# Mutating a minibinder against UPF0235 protein SAMN02745166_02012

The target is UPF0235 protein SAMN02745166_02012 from Verrucomicrobiota: MNAENLTQLVVRVTPNARKSEILNWGMDEKGRSVLLLKLGAPPVDGKANTELIQFLAKTLGCSKSQITLLRGEGSRQKVLELPQSAYDKLPAVK

The starting binder, and first parent, is: FEGMSEKELEKEIKKLLREIKYYKREIKKMAKNLSNQFYKNRLLEYGEYLGEREEELKKAKSPEEKANIAQMAQNTLKLAKNLMKLIAKEEASQ

The predicted pose of the binder on its target:
């Protein structure tokens, strides 16, 4: 286990999309980079969170168990923790 | 936590809250003496997230809401415990 290889990712999700897809980077009100994405899931019964984790795991080549939701269970803006190697596969910030 | 009866869920939440209280104290103790700013900040963040889950559990009204919050807290506890073990191992190697 290698805890120093984890990093945090802030996302803003738009549920009820036709397909899950990464859109682009944006910023929050504090100037932090936020990954904007659409999810092909309704915002009910944790389905959006389940789809988010599954989509990111598939897209970034890591397991679902390596992605942890730290904040934002019922919010459109969420904080996740995931492997740095998976994070590095995202488009460059900015 | 998912799939439990209300009685089982309440029992497991009481156990979880005791664990959260214990680890919040241990996080503060370990962070106070850490010179590595990255580990210190990450531990303190986990403590903050655990505190948020504690408060959310006090206010939660439905078994489904309680189960979701409890699961997020358990996942965060796992991350915190893993980091504390890593820190202890590195200190023993010094």
């Amino acid at each position: 286990m290698n805890a120093e290889n984890l990093t945090q990712l802030v996302v803003r999700v738009t549920p009820n999309a036709r397909k899950s897809e990464i859109l682009n980077w944006g910023m929050d009100e504090k100037g932090r980079s936020v990954l904007l994405l659409k999810l092909g899931a309704p915002p009910v019964d944790g389905k959006a969170n389940t789809e988010l984790i599954q989509f990111l795991a598939k897209t970034l080549g890591c397991s679902k168990s390596q992605i942890t939701l730290l904040r934002g269970e019922g919010s459109r803006q969420k904080v996740l923790e995931l492997p740095q190697s998976a994070y590095d596969k995202l488009p460059a910030v900015k | 936590f998912e799939g439990m009866s209300e009685k089982e869920l309440e029992k497991e939440i009481k156990k979880l809250l005791r664990e959260i209280k214990y680890y919040k104290r241990e996080i503060k103790k370990m962070a106070k003496n850490l010179s590595n700013q990255f580990y210190k900040n990450r531990l303190l963040e986990y403590g903050e997230y655990l505190g948020e889950r504690e408060e959310e559990l006090k206010k939660a009204k439905s078994p489904e809401e309680k189960a979701n919050i409890a699961q997020m807290a358990q996942n965060t506890l796992k991350l915190a415990k893993n980091l504390m073990k890593l820190i202890a191992k590195e200190e023993a190697s010094q």

All structures and binding outcomes here are computed predictions, not measurements.

## Mutant 1

Problem: Is R42K/R53V predicted to gain or lose affinity compared with the parent?

Solution: It loses a great deal of predicted affinity. On the parent's second helix, R42 forms a salt bridge with target E81, and R53 hydrogen-bonds to the backbone of target L70. The mutant has no reliable bound model. Lysine keeps the charge with less reach, and valine's side chain cannot hydrogen-bond, so either could contribute.

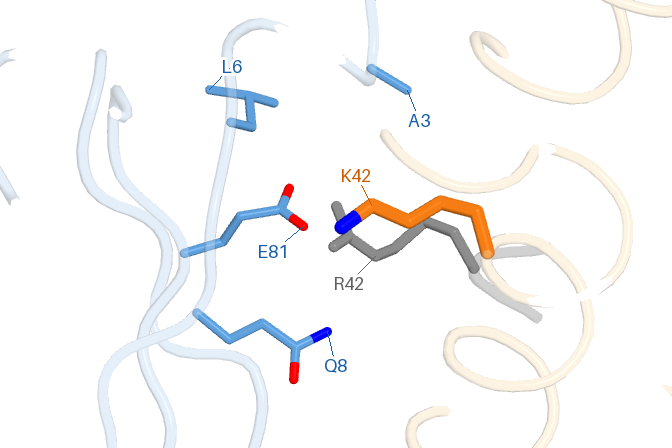
R42K, with the old side chain gray, the new one orange, and target A3, L6, Q8 and E81 blue. These views use one predicted model apiece and draw its polar contacts as dashes; the discussion ignores those that don't recur across predictions.

## Mutant 2

Problem: Might Y49R/L79F be expected to bind more poorly?

Solution: Yes, poorer binding is expected. Binder Y49 rests against target L70 and R71, and binder L79, on the third helix, against target T68. The new contacts are uncertain, but arginine may repel target R71, and phenylalanine may crowd T68.

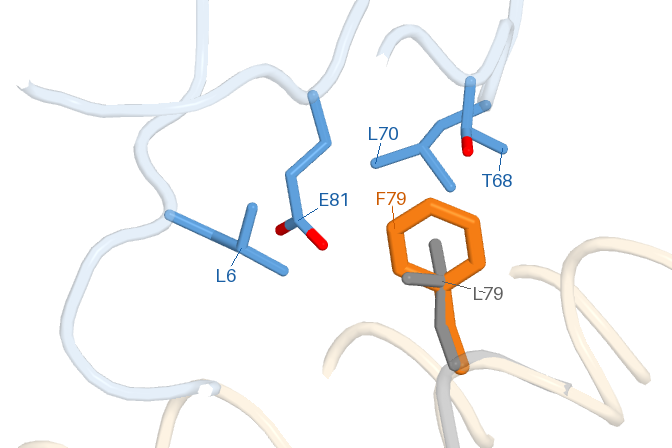
L79F overlaid on the parent's pose, with target L6, T68, L70 and E81.

## Mutant 3

Problem: What does Y49Q/L79P do to the modelled interaction?

Solution: It loosens it severely, leaving no dependable binding position. Glutamine removes the ring that covers target L70 and R71, while proline probably distorts the helix facing target T68.

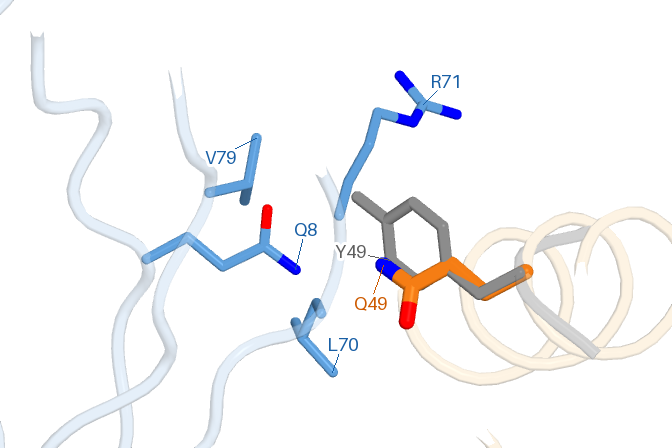
Y49Q overlaid on the parent's pose, with target Q8, L70, R71 and V79.

## Mutant 4

Problem: Is it correct to say that Y46N outperforms the parent in predicted binding?

Solution: No; it underperforms by a wide margin. Binder Y46 both lies against target E81 and hydrogen-bonds to it, and this mutation alone leaves the complex uncertain. Asparagine can form hydrogen bonds too, but is probably too short to replace the ring and its hydroxyl.

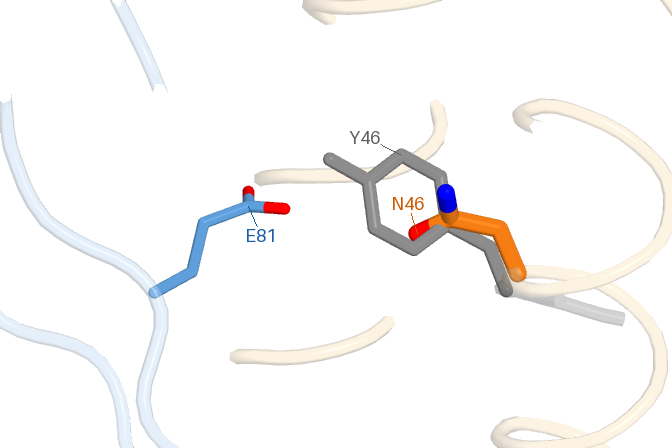
Y46N overlaid on the parent's pose, with target E81.

## Mutant 5

Problem: Does E52D/L79K gain or lose predicted affinity?

Solution: It loses heavily, and its contacts cannot be assigned. Binder E52 forms a salt bridge with target R71, which the shorter aspartate may struggle to reach. Lysine also puts a charge where leucine meets target T68.

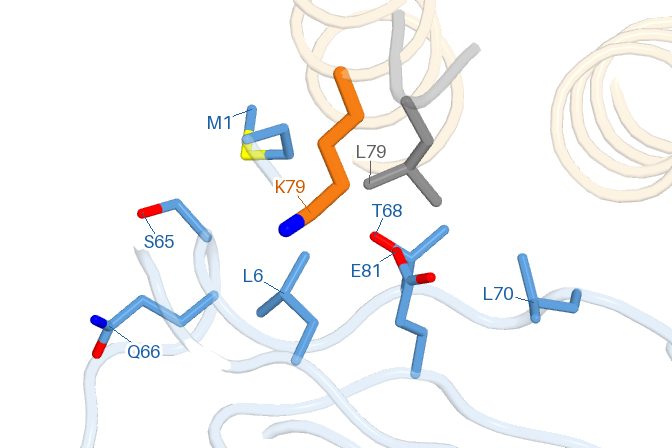
L79K with nearby target residues, including T68, L70 and E81.

## Mutant 6

Problem: Might E64K/E65K be expected to weaken binding?

Solution: No; it should bind better, and it becomes the parent. Binder E64 sits near target D45, another negative charge, whereas K64 rests against that aspartate. Relief of repulsion is a plausible explanation. Position 65 has no lasting target contact before or after, but its contribution cannot be separated.

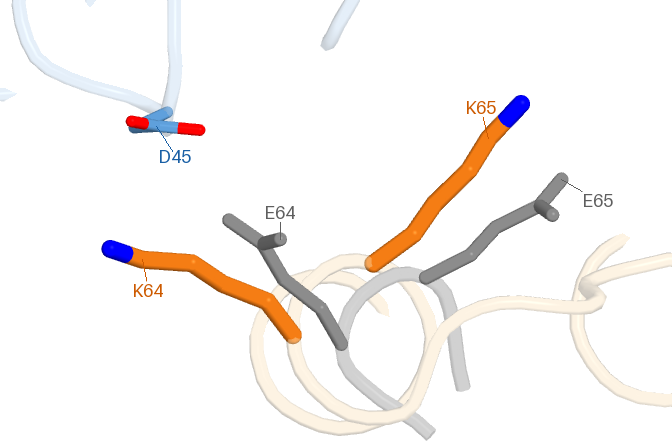
E64K/E65K with target D45.

## Mutant 7

Problem: What is K64N/L86S predicted to do to the interaction?

Solution: It loosens it greatly, with no clear bound arrangement. Asparagine removes the positive charge beside target D45. Binder L86 only grazes target M1, N2 and A3, though serine might also destabilize the helix.

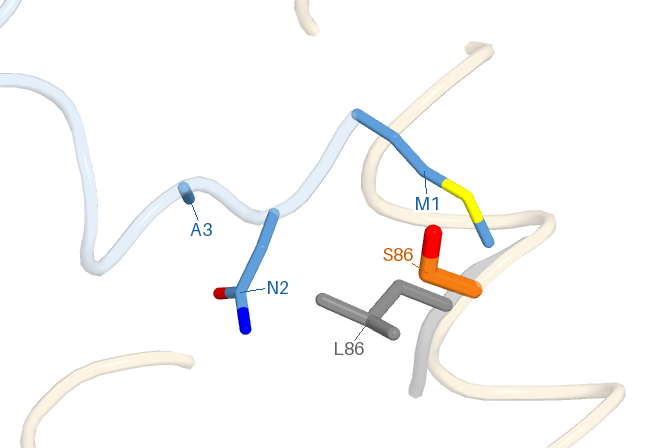
L86S with target M1, N2 and A3.

## Mutant 8

Problem: Is it correct to expect I69L to outperform the parent?

Solution: No; its predicted binding is far poorer. Binder I69 has no persistent target contact, and the mutant cannot be placed reliably, so the contacts do not explain this loss.

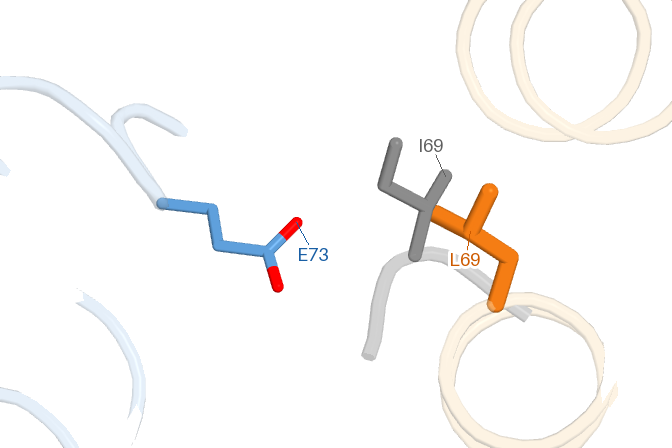
Binder I69L with target E73.

## Mutant 9

Problem: Does computed affinity rise or fall with Y49A/L79A?

Solution: It falls sharply. In this parent, Y49 hydrogen-bonds to target Q8 as well as covering L70 and R71, while binder L79 meets target T68. No convincing complex forms in the model, perhaps because alanines are too small to fill these spaces.

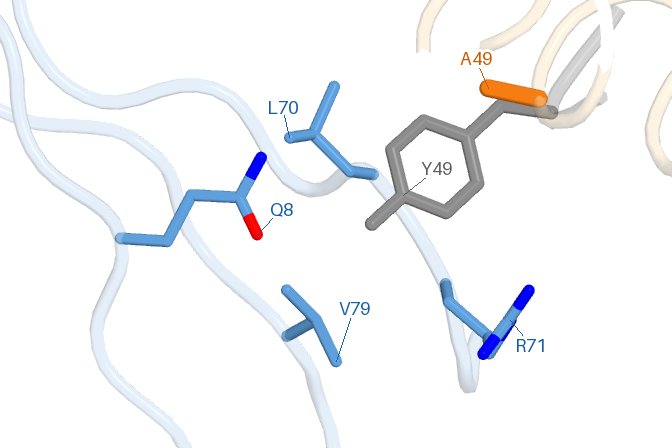
Y49A overlaid on the parent's pose, with target Q8, L70, R71 and V79.

## Mutant 10

Problem: Might Y49A/K78R be expected to bind less well?

Solution: Yes, much poorer binding is expected, and the mutant's placement is uncertain. Binder K78 has no steady partner on the target, and arginine preserves its charge. Losing the ring over target L70 and R71 is therefore the likelier cause, although it is not tested alone.

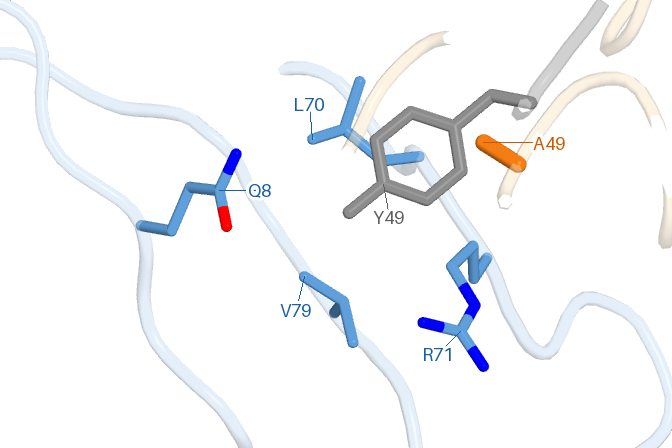
Y49A with target Q8, L70, R71 and V79.

## Mutant 11

Problem: How does N68K affect the predicted interaction?

Solution: It loosens it drastically. Binder N68 only brushes target D45, G46 and E73. Lysine might seem suited to these acidic neighbours, yet it yields no trustworthy complex. The contacts offer no clear reason; the longer side chain may simply not fit.

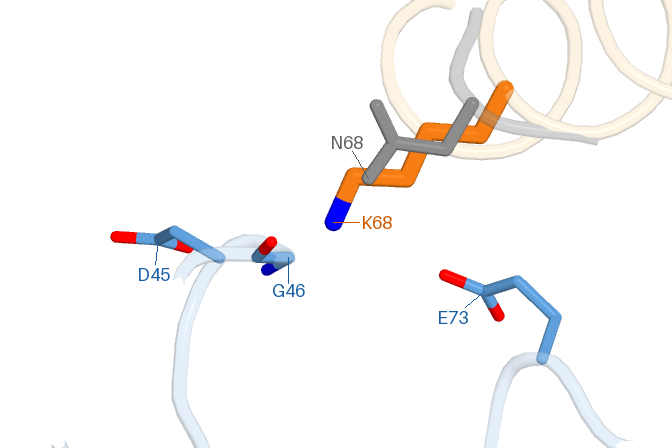
N68K with target D45, G46 and E73.

## Mutant 12

Problem: Is it fair to say that Y49L/K64E beats the parent in modelled binding?

Solution: No; it falls far short, with no settled binding position. Leucine lacks both the hydroxyl that reaches target Q8 and the flat ring over L70 and R71. Glutamate presumably also restores the repulsion with target D45.

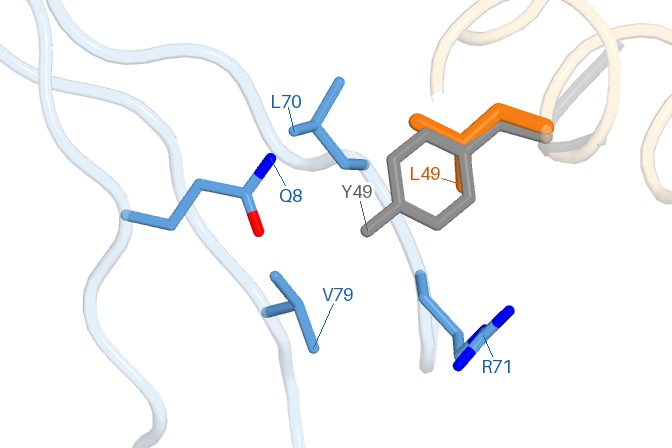
Y49L overlaid on the parent's pose, with target Q8, L70, R71 and V79.

## Mutant 13

Problem: Is R42Q/E45D expected to gain or lose affinity?

Solution: A large loss is expected. In this parent, R42 lightly touches target A3, L6 and E81, and binder E45 hydrogen-bonds to target Q8. The new contacts are unresolved. Removing a positive charge near E81, shortening the partner of Q8, or both could matter.

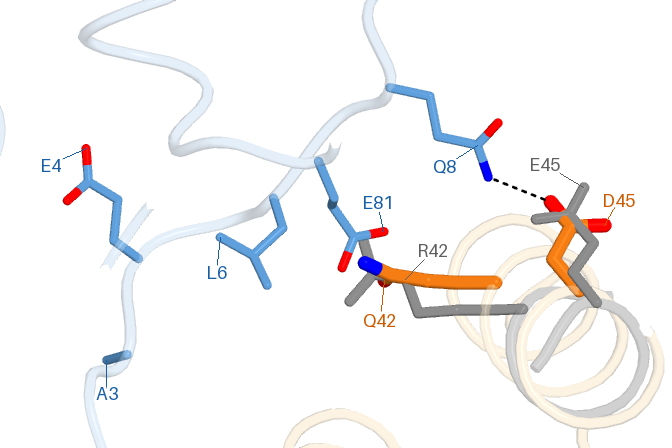
R42Q/E45D with target A3, E4, L6, Q8 and E81.

## Mutant 14

Problem: Might M72E be expected to bind more poorly?

Solution: Yes, far more poorly. Binder M72 nestles against target L69, L70, R71 and E73, whereas the mutant has no reliable fit. Glutamate probably pays a penalty for burying its charge near two leucines and another glutamate.

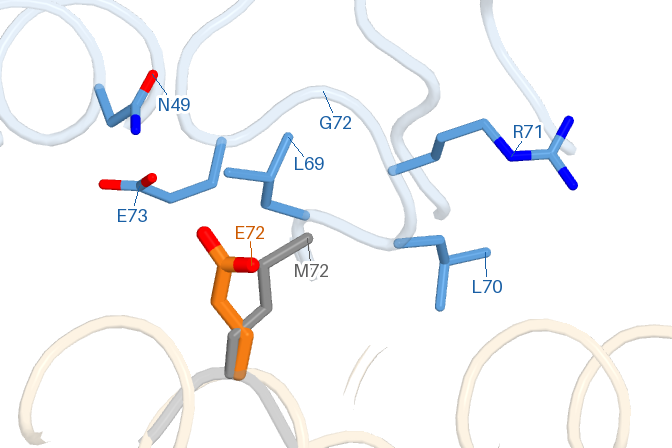
M72E overlaid on the parent's pose, with target N49 and L69 through E73.

## Mutant 15

Problem: What does Y49Q/M72E do to the computed interaction?

Solution: It loosens it severely, leaving the bound structure in doubt. Binder Y49 and M72 cover target L70 and R71 from different helices, so these polar replacements likely strip nonpolar contact from the same patch.

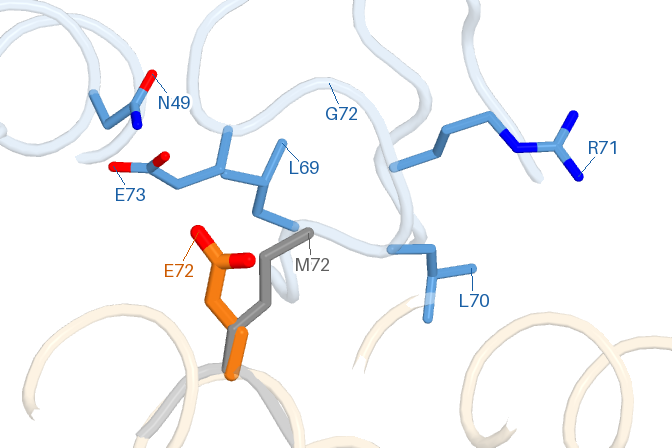
M72E in the double mutant, overlaid on the parent's pose, with target N49 and L69 through E73.

## Mutant 16

Problem: Is it correct to say that T76I outperforms the parent in predicted binding?

Solution: Correct, and it becomes the new parent. Binder T76 only skims target L69 and L70, while I76 packs against L70. A larger, nonpolar side chain seems to suit this leucine surface. Elsewhere, binder Y39 gains contact with target E4.

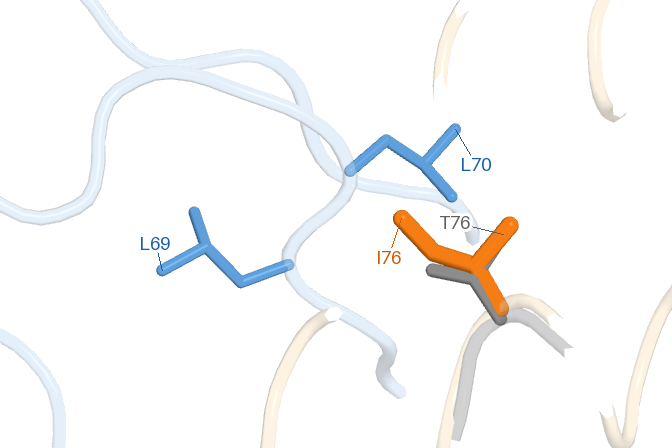
T76I with target L69 and L70.

## Mutant 17

Problem: Does Y49F/I69L gain or lose predicted affinity?

Solution: It gains, and both mutations are carried forward. Binder F49 gives up the hydrogen bond to target Q8 but still covers L70 and R71, suggesting that the ring matters more than the hydroxyl. Binder L69 now meets target E73. Since I69L alone fares badly in mutant 8, its effect may depend on F49 or I76; neither new mutation can take sole credit.

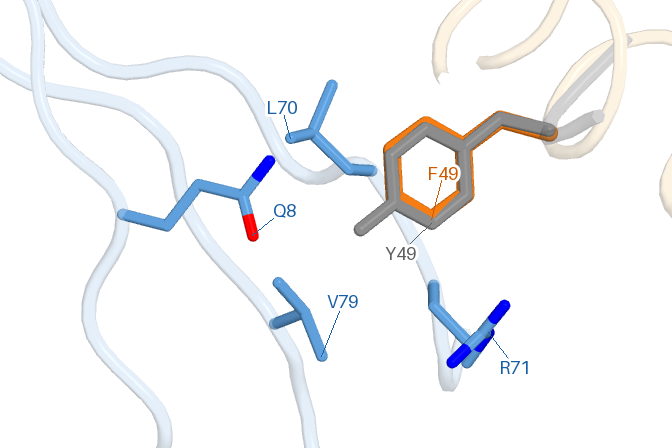
Y49F with target Q8, L70, R71 and V79.

## Mutant 18

Problem: Might E48V be expected to weaken binding?

Solution: No; predicted binding is similar, and the parent stays. Binder E48 forms a salt bridge with target R71, which valine hardly reaches. That bridge appears dispensable, perhaps because binder E52 also pairs with R71.

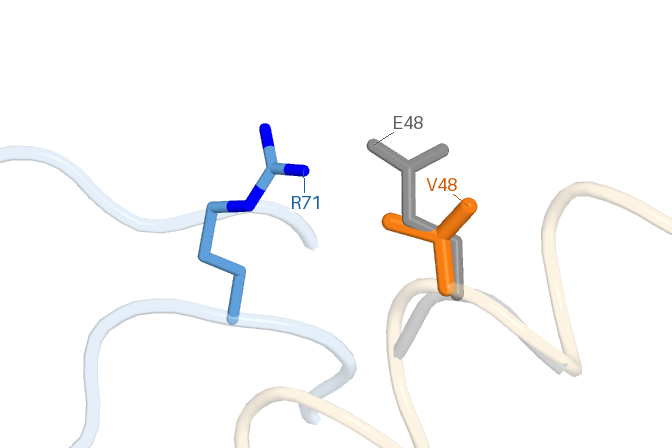
E48V with target R71.

## Mutant 19

Problem: What does E45D do to the modelled interaction?

Solution: Nothing notable; the interaction holds, and the parent is kept. Aspartate preserves glutamate's hydrogen bond to target Q8. This points toward R42Q as the trouble in mutant 13, although the parents differ.

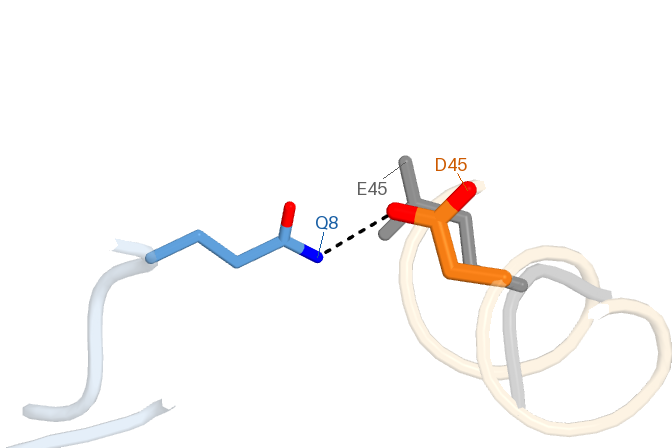
E45D with target Q8.

## What the target wants

The best design is mutant 17, which carries Y49F/E64K/E65K/I69L/T76I and is predicted to bind far better than the start: FEGMSEKELEKEIKKLLREIKYYKREIKKMAKNLSNQFYKNRLLEYGEFLGEREEELKKAKSPKKKANLAQMAQNILKLAKNLMKLIAKEEASQ

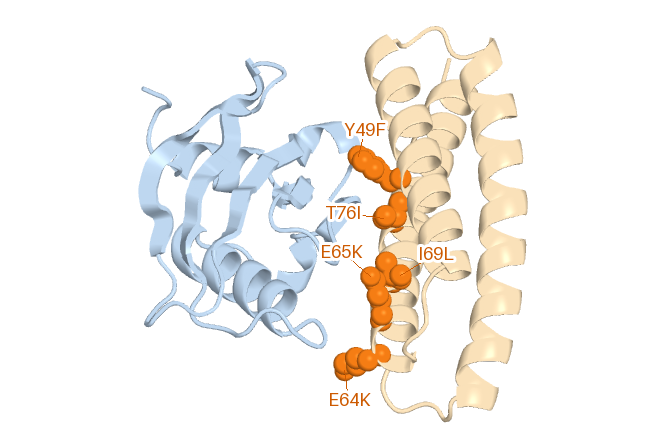
The final complex, with the target pale blue, the binder pale orange and side chains that differ from the start as orange spheres.

The predictions favor nonpolar cover over the target strand from T68 to R71. In the confidently modelled final complex, the binder supplies an aromatic ring at 49, methionine at 72, isoleucine at 76 and leucine at 79. Binder N68 and L69 meet target E73, though that leucine is favored only alongside F49 and I76.

Around this core, the models favor complementary polar groups. Binder R42 and Y46 engage target E81, binder E52 pairs with target R71, binder R53 reaches the backbone of target L70, and binder K64 sits beside target D45. There is more freedom at binder 45, where either acid reaches target Q8, and at 48, which tolerates valine.

On the binder, the predictions argue against glutamate at 72, lysine at 68 and asparagine at 46. Less directly, the paired mutations caution against losing the ring at 49, replacing R42, R53 or L79, and placing a negative charge beside target D45.